# Reading an antibody interface on a head decoration protein, mutation by mutation

The target was a head decoration protein from Negativicutes, possibly just one domain of it. The site was mostly loops, mixing small and aliphatic side chains with a few charged ones.

Target: MAELITTTTGVHYDDLIGGTNVSVVTANVAVSGATLARGALLTVTDGTAAASAKGAAANAILAASVVAEDTVATVYVKGQFNRESVIVAEGDDINSHEAELRNVGIYLTSLKG

Starting antibody Fv: VH: EVQLQQSGAELVKPGASVKLSCTASGFPIIYLAIHWVKQRPEKGLEWIGRIFLGKDSIKYDPKFQDKATITADTSSNTAYLQLSSLTSEDTAVYYCAGGKQAPYSYWGQGTTLTVSS VL: DIQMTQSPASLSASVGETVTITCRASGNINNNLAWYQQKQGKSPQLLVYNADYLKDGVPSRFSGSGSGTQYSLKINSLQPEDFGSYYCQHIFKTPLTFGGGTKLEIK

Structure prediction before any mutation:
């Protein structure tokens, strides 16, 4: 009990999941050389994930952070996710990906409502 | 617009320790991997190590493992590089670098460390 | 540990020429390679990541290529502002080592 609650000042609650009206679905995909935080917008091609470059088609969101030595990543392929919490490439706009993400079952919600 | 702002130049004596800082603005440091890179005068770049709080991961190049200690503080959005038992070989510019994607899209301006008797 | 061998160590070229800088990794790095430019007195700047992805804002005369253990940075139509030092780095597994650098001097 105590270990779950009190170990750090500034405990940051994760705001990525945007709701439960659509069930979250995960997959394990290959990855290499990536250091990415949970919430990163991804392009999965032939079972391999990479961070989505600016303006690139996207189809997944990173479920658990990875470091360069990891060879497998858990990714969300379906669910509701808060747009403010999705991490995109510098200069990219998560809203420009909304239609393509909806087509694969990923629905953007908002922390503001 | 992520920016990495490093602490100012240091002039220290051999045998001392120094702690350099790298403060991120525009993005929470917990979502960044912060890397430290050494560049001696007229030398190339050397990777020292990195901290990634999103996975509680700190890694070092073995040649720096007994020289460097990397830490971070999410409340101040700052990463630190501590260098111990300083010698003239530690005289260098030290950079921090990070990015939202794996590449190091953001670099600090560098901190010049001079170790001199 | 993977070592990066970068060549040439220095290079002189005229404005308008095309130059190629190469890096060899001591083991397969699966396209996990970045290229940086460093002008004298300045911080390094990312040019290319994942072997051939050009960072946003970098001129298209820069391009990266390669796979496995062999990688190249090509600069077409060299401009005066391209002079400086260039470094490769693998980002495959720690330690994330740099190549020895290439000093590009404009004739």
């Amino acid at each position: 009990m105590a270990e779950l609650i009190t170990t750090t000042t500034g405990v940051h609650y994760d705001d990525l999941i945007g709701g439960t009206n659509v069930s979250v679905v995960t997959a394990n995909v290959a990855v290499s050389g990536a250091t990415l935080a949970r919430g990163a917008l991804l392009t999965v091609t032939d079972g391999t994930a990479a961070a989505s470059a600016k303006g690139a088609a996207a189809n997944a969101i990173l479920a658990a952070s990875v470091v360069a030595e990891d060879t497998v990543a858990t990714v969300y392929v379906k669910g509701q996710f808060n747009r403010e919490s999705v991490i995109v490439a510098e200069g990219d706009d998560i809203n420009s990906h909304e239609a393509e993400l909806r087509n694969v079952g990923i629905y953007l919600t908002s922390l503001k409502g | 617009e992520v920016q990495l702002q490093q602490s100012g130049a240091e002039l220290v004596k051999p045998g001392a320790s120094v702690k350099l800082s790298c403060t991120a603005s525009g993005f929470p440091i917990i979502y960044l991997a912060i890397h430290w890179v050494k560049q001696r005068p007229e030398k190339g770049l050397e990777w020292i190590g990195r901290i990634f709080l999103g996975k509680d991961s700190i890694k070092y190049d073995p040649k720096f493992q007994d020289k460097a200690t990397i830490t971070a503080d999410t409340s101040s959005n700052t990463a630190y590089l501590q260098l111990s038992s300083l010698t003239s070989e530690d005289t260098a510019v030290y950079y921090c670098a990070g990015g939202k994607q794996a590449p190091y899209s953001y670099w600090g301006q560098g901190t010049t460390l001079t170790v001199s008797s | 540990d993977i070592q990066m061998t970068q060549s040439p160590a220095s290079l002189s070229a005229s404005v308008g020429e095309t130059v190629t800088i190469t890096c060899r990794a001591s083991g397969n790095i699966n396209n996990n390679l970045a290229w940086y430019q460093q002008k004298q007195g300045k911080s390094p700047q990312l040019l290319v990541y994942n072997a051939d992805y050009l960072k946003d804002g970098v001129p298209s005369r820069f391009s990266g290529s390669g796979s496995g253990t062999q990688y190249s940075l090509k600069i077409n139509s060299l401009q005066p502002e391209d002079f400086g030092s260039y470094y490769c780095q693998h980002i495959f597994k720690t330690p994330l080592t740099f190549g020895g650098g290439t000093k590009l001097e404009i004739k």

Numbering is sequential along each chain. Residues marked heavy or light belong to the antibody, and all others to the target. Every structure and outcome here was computed, without experimental confirmation. Each step was compared with the parent sequence, meaning the best design up to that point.

## Step 1: Heavy CDR-H2 and light CDR-L3

Applied to the parent sequence, heavy F52W, heavy K55R and light T94I were predicted to strongly disfavor binding. Heavy F52 had rested against T35, L36, A37, S65 and V67, heavy K55 had paired with D70, and light T94 had hydrogen-bonded to E69. The variant could not be placed reliably. Crowding by tryptophan and loss of the threonine hydroxyl were both plausible causes.

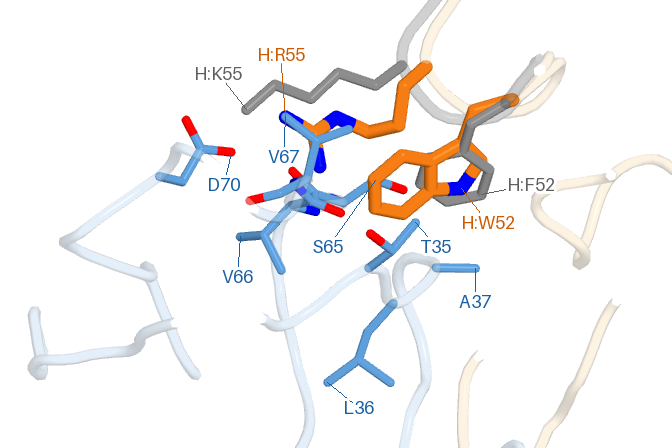
Heavy F52W and K55R laid onto the earlier pose near T35–A37, S65–V67 and D70, with old side chains gray, new ones orange and target residues blue. Only one of the repeated predictions is pictured each time, with dashes for its possible hydrogen bonds; a bond that most other predictions lack is treated as absent in the text.

## Step 2: Heavy position 52

The heavy F52S variant had much lower predicted affinity than the parent sequence. Its docking was uncertain, but this single mutation isolated the position. Serine was probably too small and polar to replace a ring spanning two target loops.

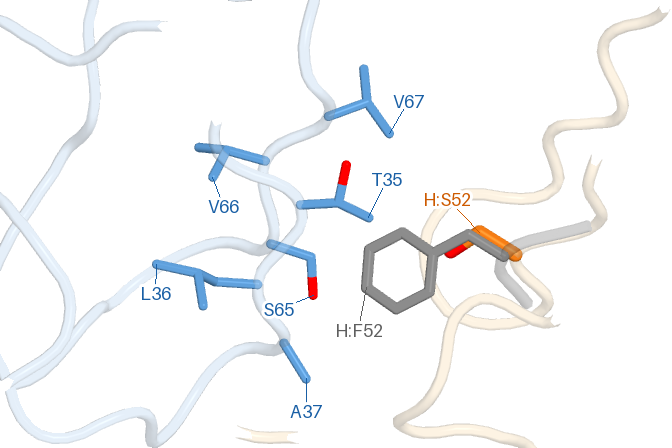
Heavy F52S laid onto the earlier pose beside T35–A37 and S65–V67.

## Step 3: Heavy position 100

Heavy K100L was flagged for a large predicted affinity loss. The lysine in CDR-H3 had leaned on I87, and the leucine variant gave no dependable pose. Leucine should suit an isoleucine neighbor, so that contact did not explain the result. Lysine's reach, or its charge near E90, may have mattered.

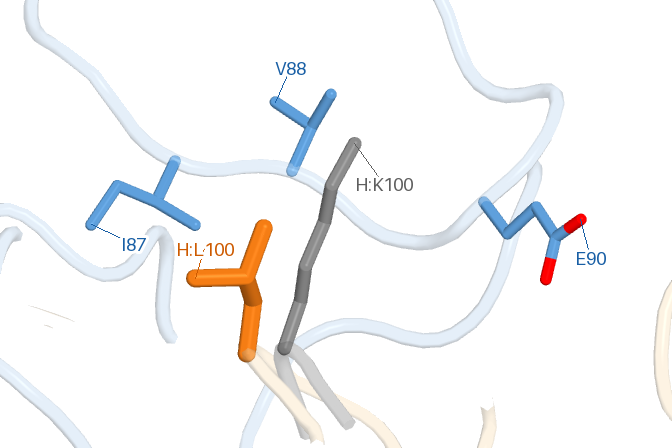
Heavy K100L with I87, V88 and E90.

## Step 4: Two heavy loops and the light framework

For modelled binding, heavy K55L, heavy Q101T and light Y49E together were severely detrimental. They replaced the salt-bridge partner of D70, a glutamine touching A51 and A89 and hydrogen-bonding to the S52 backbone, and a tyrosine grazing A53. No convincing complex emerged, and the blame could not be divided.

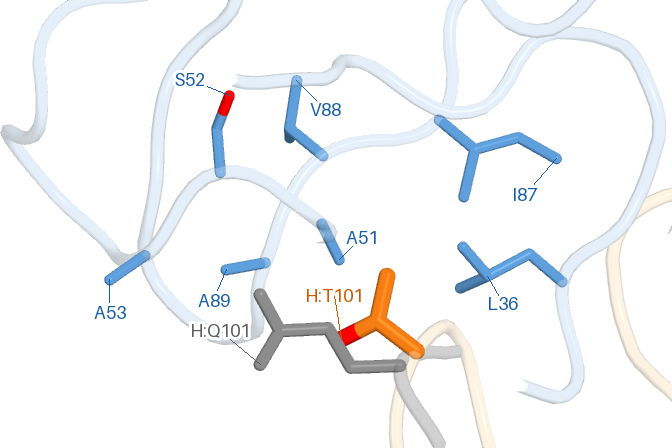
Heavy Q101T with L36, A51–A53 and I87–A89.

## Step 5: Heavy CDR-H1 and CDR-H2

The variant with heavy F27L, A33S, F52L and S57G was predicted to bind far less favorably than the parent sequence. Heavy F27 had contacted I87, heavy A33 had met T35, and heavy S57 had only brushed V67. The new arrangement was unresolved. Losing the heavy F52 ring was a reasonable suspect, given step 2, but was not isolated here.

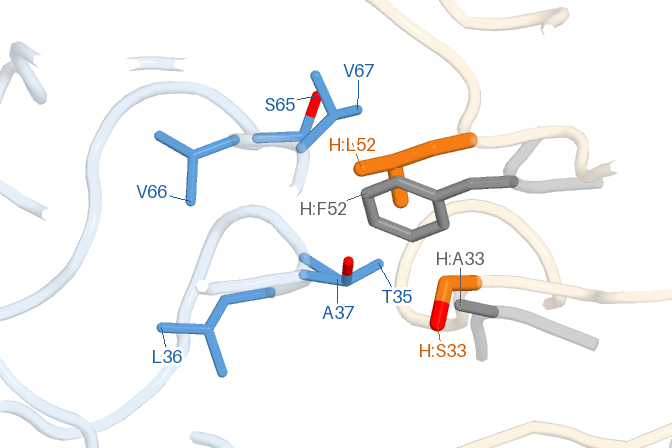
Heavy F52L and A33S with T35–A37 and S65–V67.

## Step 6: Heavy CDR-H2 and CDR-H3, light CDR-L3

Predicted binding under heavy G54M, K100F and Y106I plus light I91V was badly impaired. Heavy G54 had made a backbone hydrogen bond to S65, heavy Y106 had hydrogen-bonded to E90, and light I91 had skimmed G33 and A68. There was no trustworthy pose to inspect. As in step 3, a hydrophobic residue had replaced heavy K100, which might have contributed.

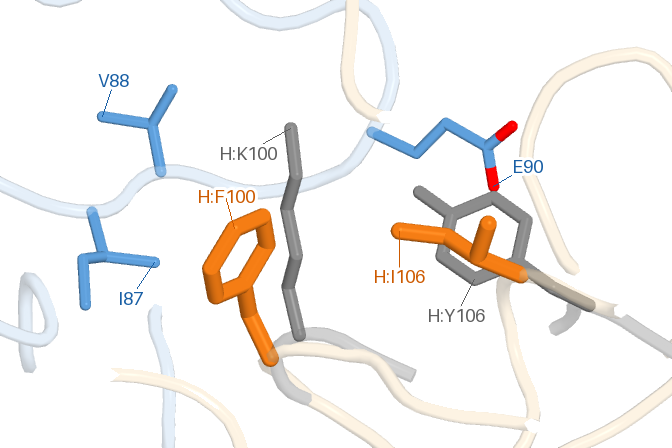
Heavy K100F and Y106I with I87, V88 and E90.

## Step 7: Light position 91

Light I91Y, applied to the parent sequence, was predicted to favor binding. Isoleucine had hardly reached G33 and A68, whereas tyrosine settled against G33. Glycine leaves its backbone exposed, which likely suited a flat ring. This variant became the parent sequence.

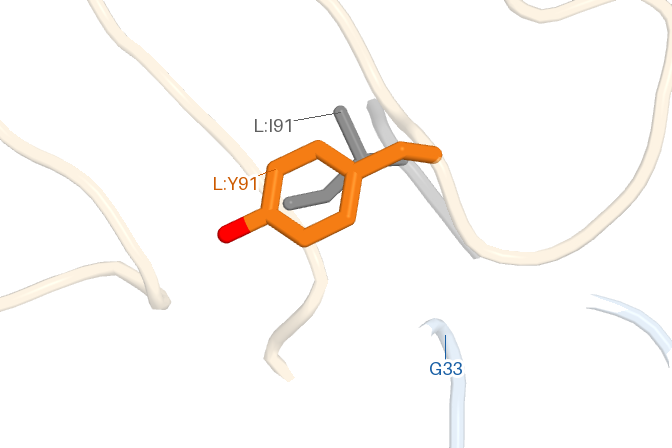
Light I91Y beside G33.

## Step 8: Heavy CDR-H1 and CDR-H2, light CDR-L3

The variant carrying heavy I30T, Y31K and G54A plus light K93R had higher computed affinity than the parent sequence. Heavy A54 kept the backbone bond to S65 and added contact with A37, suggesting that its methyl group filled a small gap. Heavy K31 lay against A37 and I87 as the tyrosine had, light R93 stayed on E69, and heavy position 30 remained without a steady partner.

Nearby, heavy Q101 gained contact with L36 and heavy F52 lost contact with S65. No single mutation could be credited, and all four were carried forward.

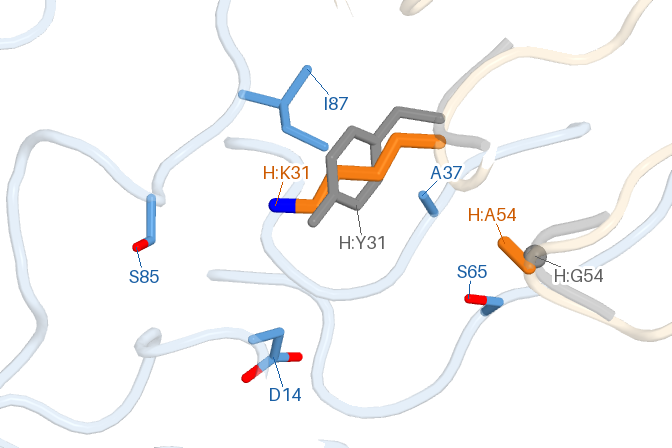
Heavy Y31K and G54A with D14, A37, S65, S85 and I87.

## Step 9: Heavy CDR-H2 and CDR-H3

Heavy K55A, Q101V and A102S were flagged for a predicted affinity gain. Heavy A55 gave up the D70 salt bridge. Heavy V101 lost glutamine's hydrogen bonds to the target backbone but still nestled against L36, A51 and A89, a nonpolar patch suited to valine.

Heavy S102 formed a hydrogen bond to E90 where alanine had made no steady contact. Heavy S105 and the heavy K100 backbone also bonded to E90, while heavy Y106 lost its bond. This reorganization may have outweighed the losses. All three mutations entered the parent sequence.

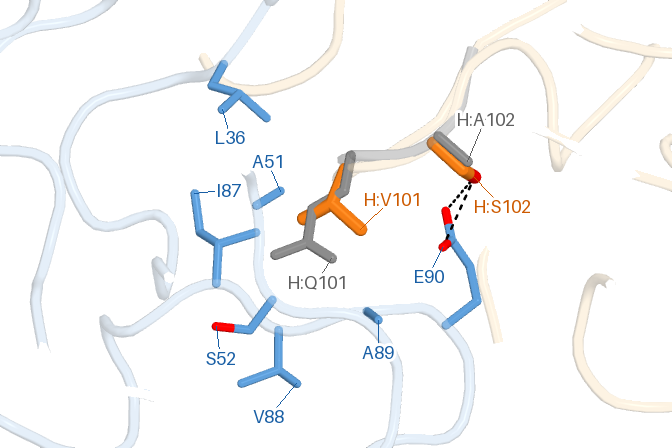
Heavy Q101V and A102S with L36, A51, S52 and I87–E90.

## Step 10: All three heavy CDRs and light CDR-L3

Heavy K31M, F52M and S105H with light Y91S were strongly detrimental to predicted binding. Heavy M52 held T35–A37 but lost V67, and heavy H105 touched E90 without hydrogen bonding. Heavy M31 only grazed A37, R38 and I87, while heavy F27 and K100 also came away from I87. Light position 91 made only faint contact both before and after. Loosening around I87 and V67 probably contributed.

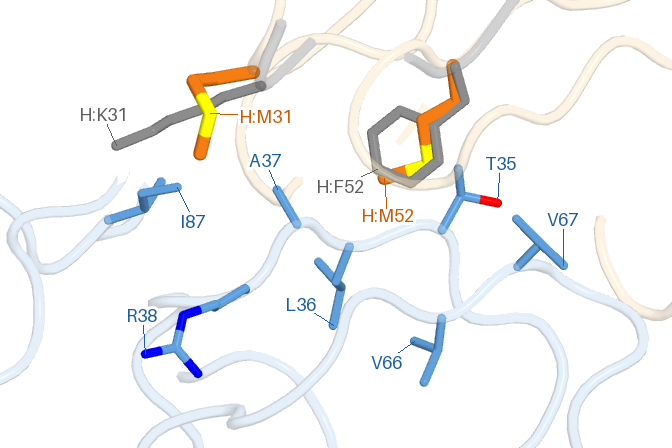
Heavy F52M and K31M with T35–R38, V66, V67 and I87.

## Step 11: Heavy positions 52, 54, 57 and 105

In simulations of the complex, the heavy F52I, A54Y, S57D and S105L variant was predicted to bind less favorably than the parent sequence. Heavy I52 retained only T35. Heavy Y54 contacted L36, A37 and S65, bonding to the L36 backbone, and heavy D57 met V67. Heavy L105 left E90, and heavy S102 lost its bond there.

New salt bridges linked heavy R50 to E69 and heavy K100 to E90, but these gains apparently did not cover the losses.

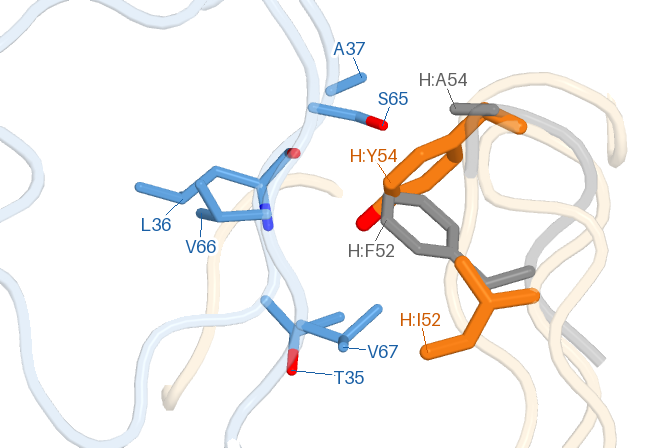
Heavy A54Y and F52I with T35–A37 and S65–V67.

## Step 12: Heavy position 105

Predicted binding under heavy S105D was roughly preserved. Aspartate scarcely touched E90, as might be expected of like charges, and the bonds from heavy S102 and the heavy K100 backbone vanished too. A heavy K100 salt bridge and a heavy Y106 hydrogen bond to E90 seemed to compensate. The parent sequence stayed.

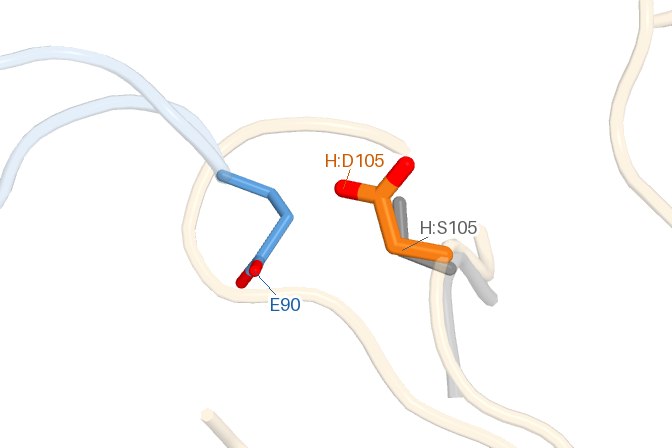
Heavy S105D beside E90.

## Step 13: Heavy position 101

Applied to the parent sequence, heavy V101A was predicted to be about binding-neutral and was not kept. Alanine retained A89 but lost L36 and A51. E90 again switched to the heavy K100 side chain and heavy Y106. Either that offset the loss, or valine's extra packing was worth little.

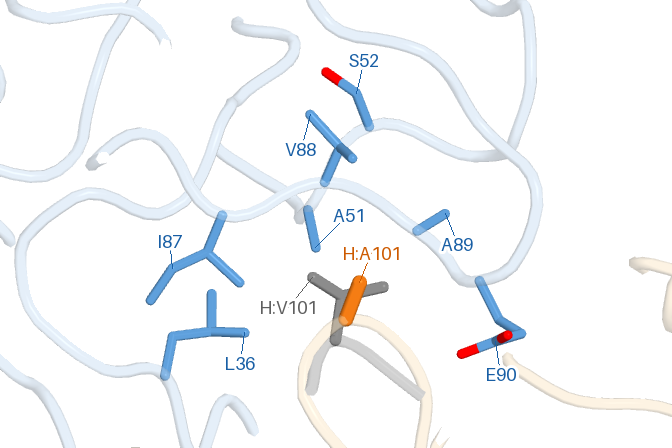
Heavy V101A with L36, A51, S52 and I87–E90.

## Step 14: Heavy CDR-H2, light CDR-L2 and CDR-L3

The variant with heavy R50L and A55S plus light Y53V and F92Q had similar predicted affinity to the parent sequence, which was retained. Heavy L50 lost a marginal touch on V67, and the light replacements loosened contact with A53 and S32. Three hydrogen bonds to E90 also disappeared. New ones from heavy S55 to S65 and light N32 to the S32 backbone may have balanced this.

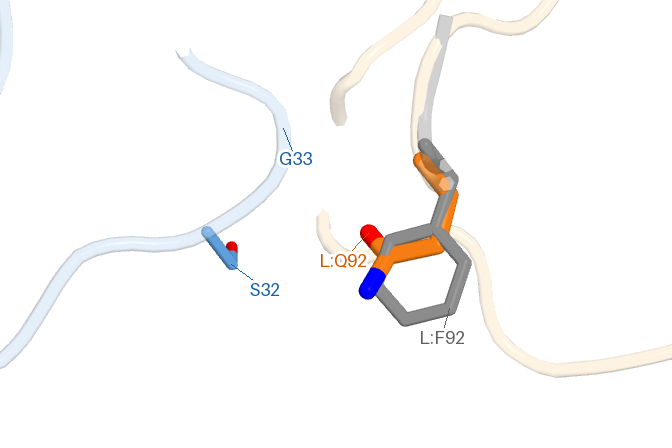
Light F92Q with S32 and G33.

## Step 15: Heavy position 106

Heavy Y106D was flagged as making little difference to predicted affinity and was not adopted. It replaced a ring resting on E90 with a nearby negative charge, and E90 lost its previous hydrogen bonds. Heavy V2 bonded to E90 through its backbone and heavy K100 bonded to the V88 backbone, perhaps absorbing the cost.

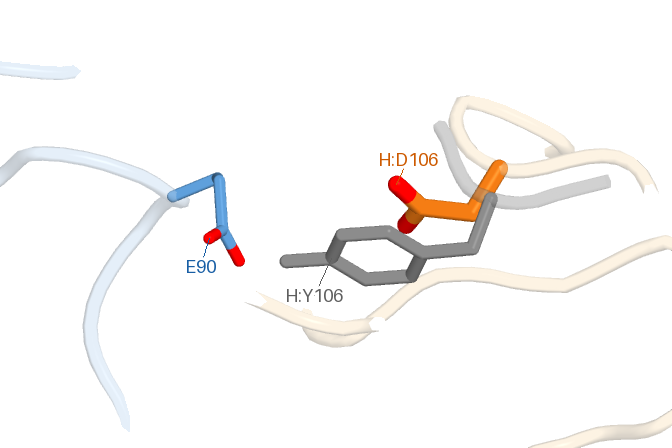
Heavy Y106D beside E90.

## The overall best design

The step 9 design was best, with a confidently modelled interface and far better predicted binding than the start. It carried heavy I30T, Y31K, G54A, K55A, Q101V and A102S, plus light I91Y and K93R.

Final sequence: VH: EVQLQQSGAELVKPGASVKLSCTASGFPITKLAIHWVKQRPEKGLEWIGRIFLAADSIKYDPKFQDKATITADTSSNTAYLQLSSLTSEDTAVYYCAGGKVSPYSYWGQGTTLTVSS VL: DIQMTQSPASLSASVGETVTITCRASGNINNNLAWYQQKQGKSPQLLVYNADYLKDGVPSRFSGSGSGTQYSLKINSLQPEDFGSYYCQHYFRTPLTFGGGTKLEIK

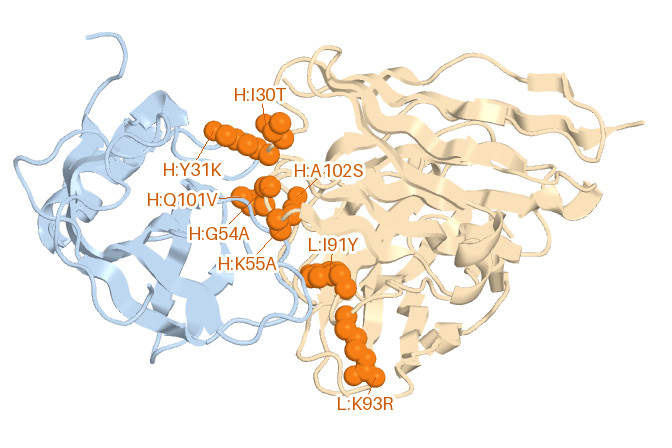
The final complex, with the target pale blue, the antibody pale orange and side chains that differ from the start as orange spheres.

## What this target wants

The predictions favored phenylalanine at heavy 52, bridging T35–A37 and V67, and lysine at heavy 100, between I87 and E90. Every variant replacing either fared worse, although only heavy F52S and K100L were tested alone. Heavy F27 and K31 completed the packing around I87.

Small residues suited heavy 54 and 55, and a compact nonpolar one sufficed at heavy 101. E90 was served by hydrogen-bond donors such as heavy S102 and S105, but it changed partners readily and tolerated an aspartate at heavy 105 or 106. The D70 salt bridge appeared dispensable.

On the light chain, the predictions favored tyrosine at 91 near G33, the only gain isolated to one mutation. Light N30 and N32 hydrogen-bonded to S32, light R93 and T94 held E69, and light D56 paired with K54, though their individual worth was not established.

Above all, the predictions argued against giving up the heavy F52 ring or making heavy 100 hydrophobic.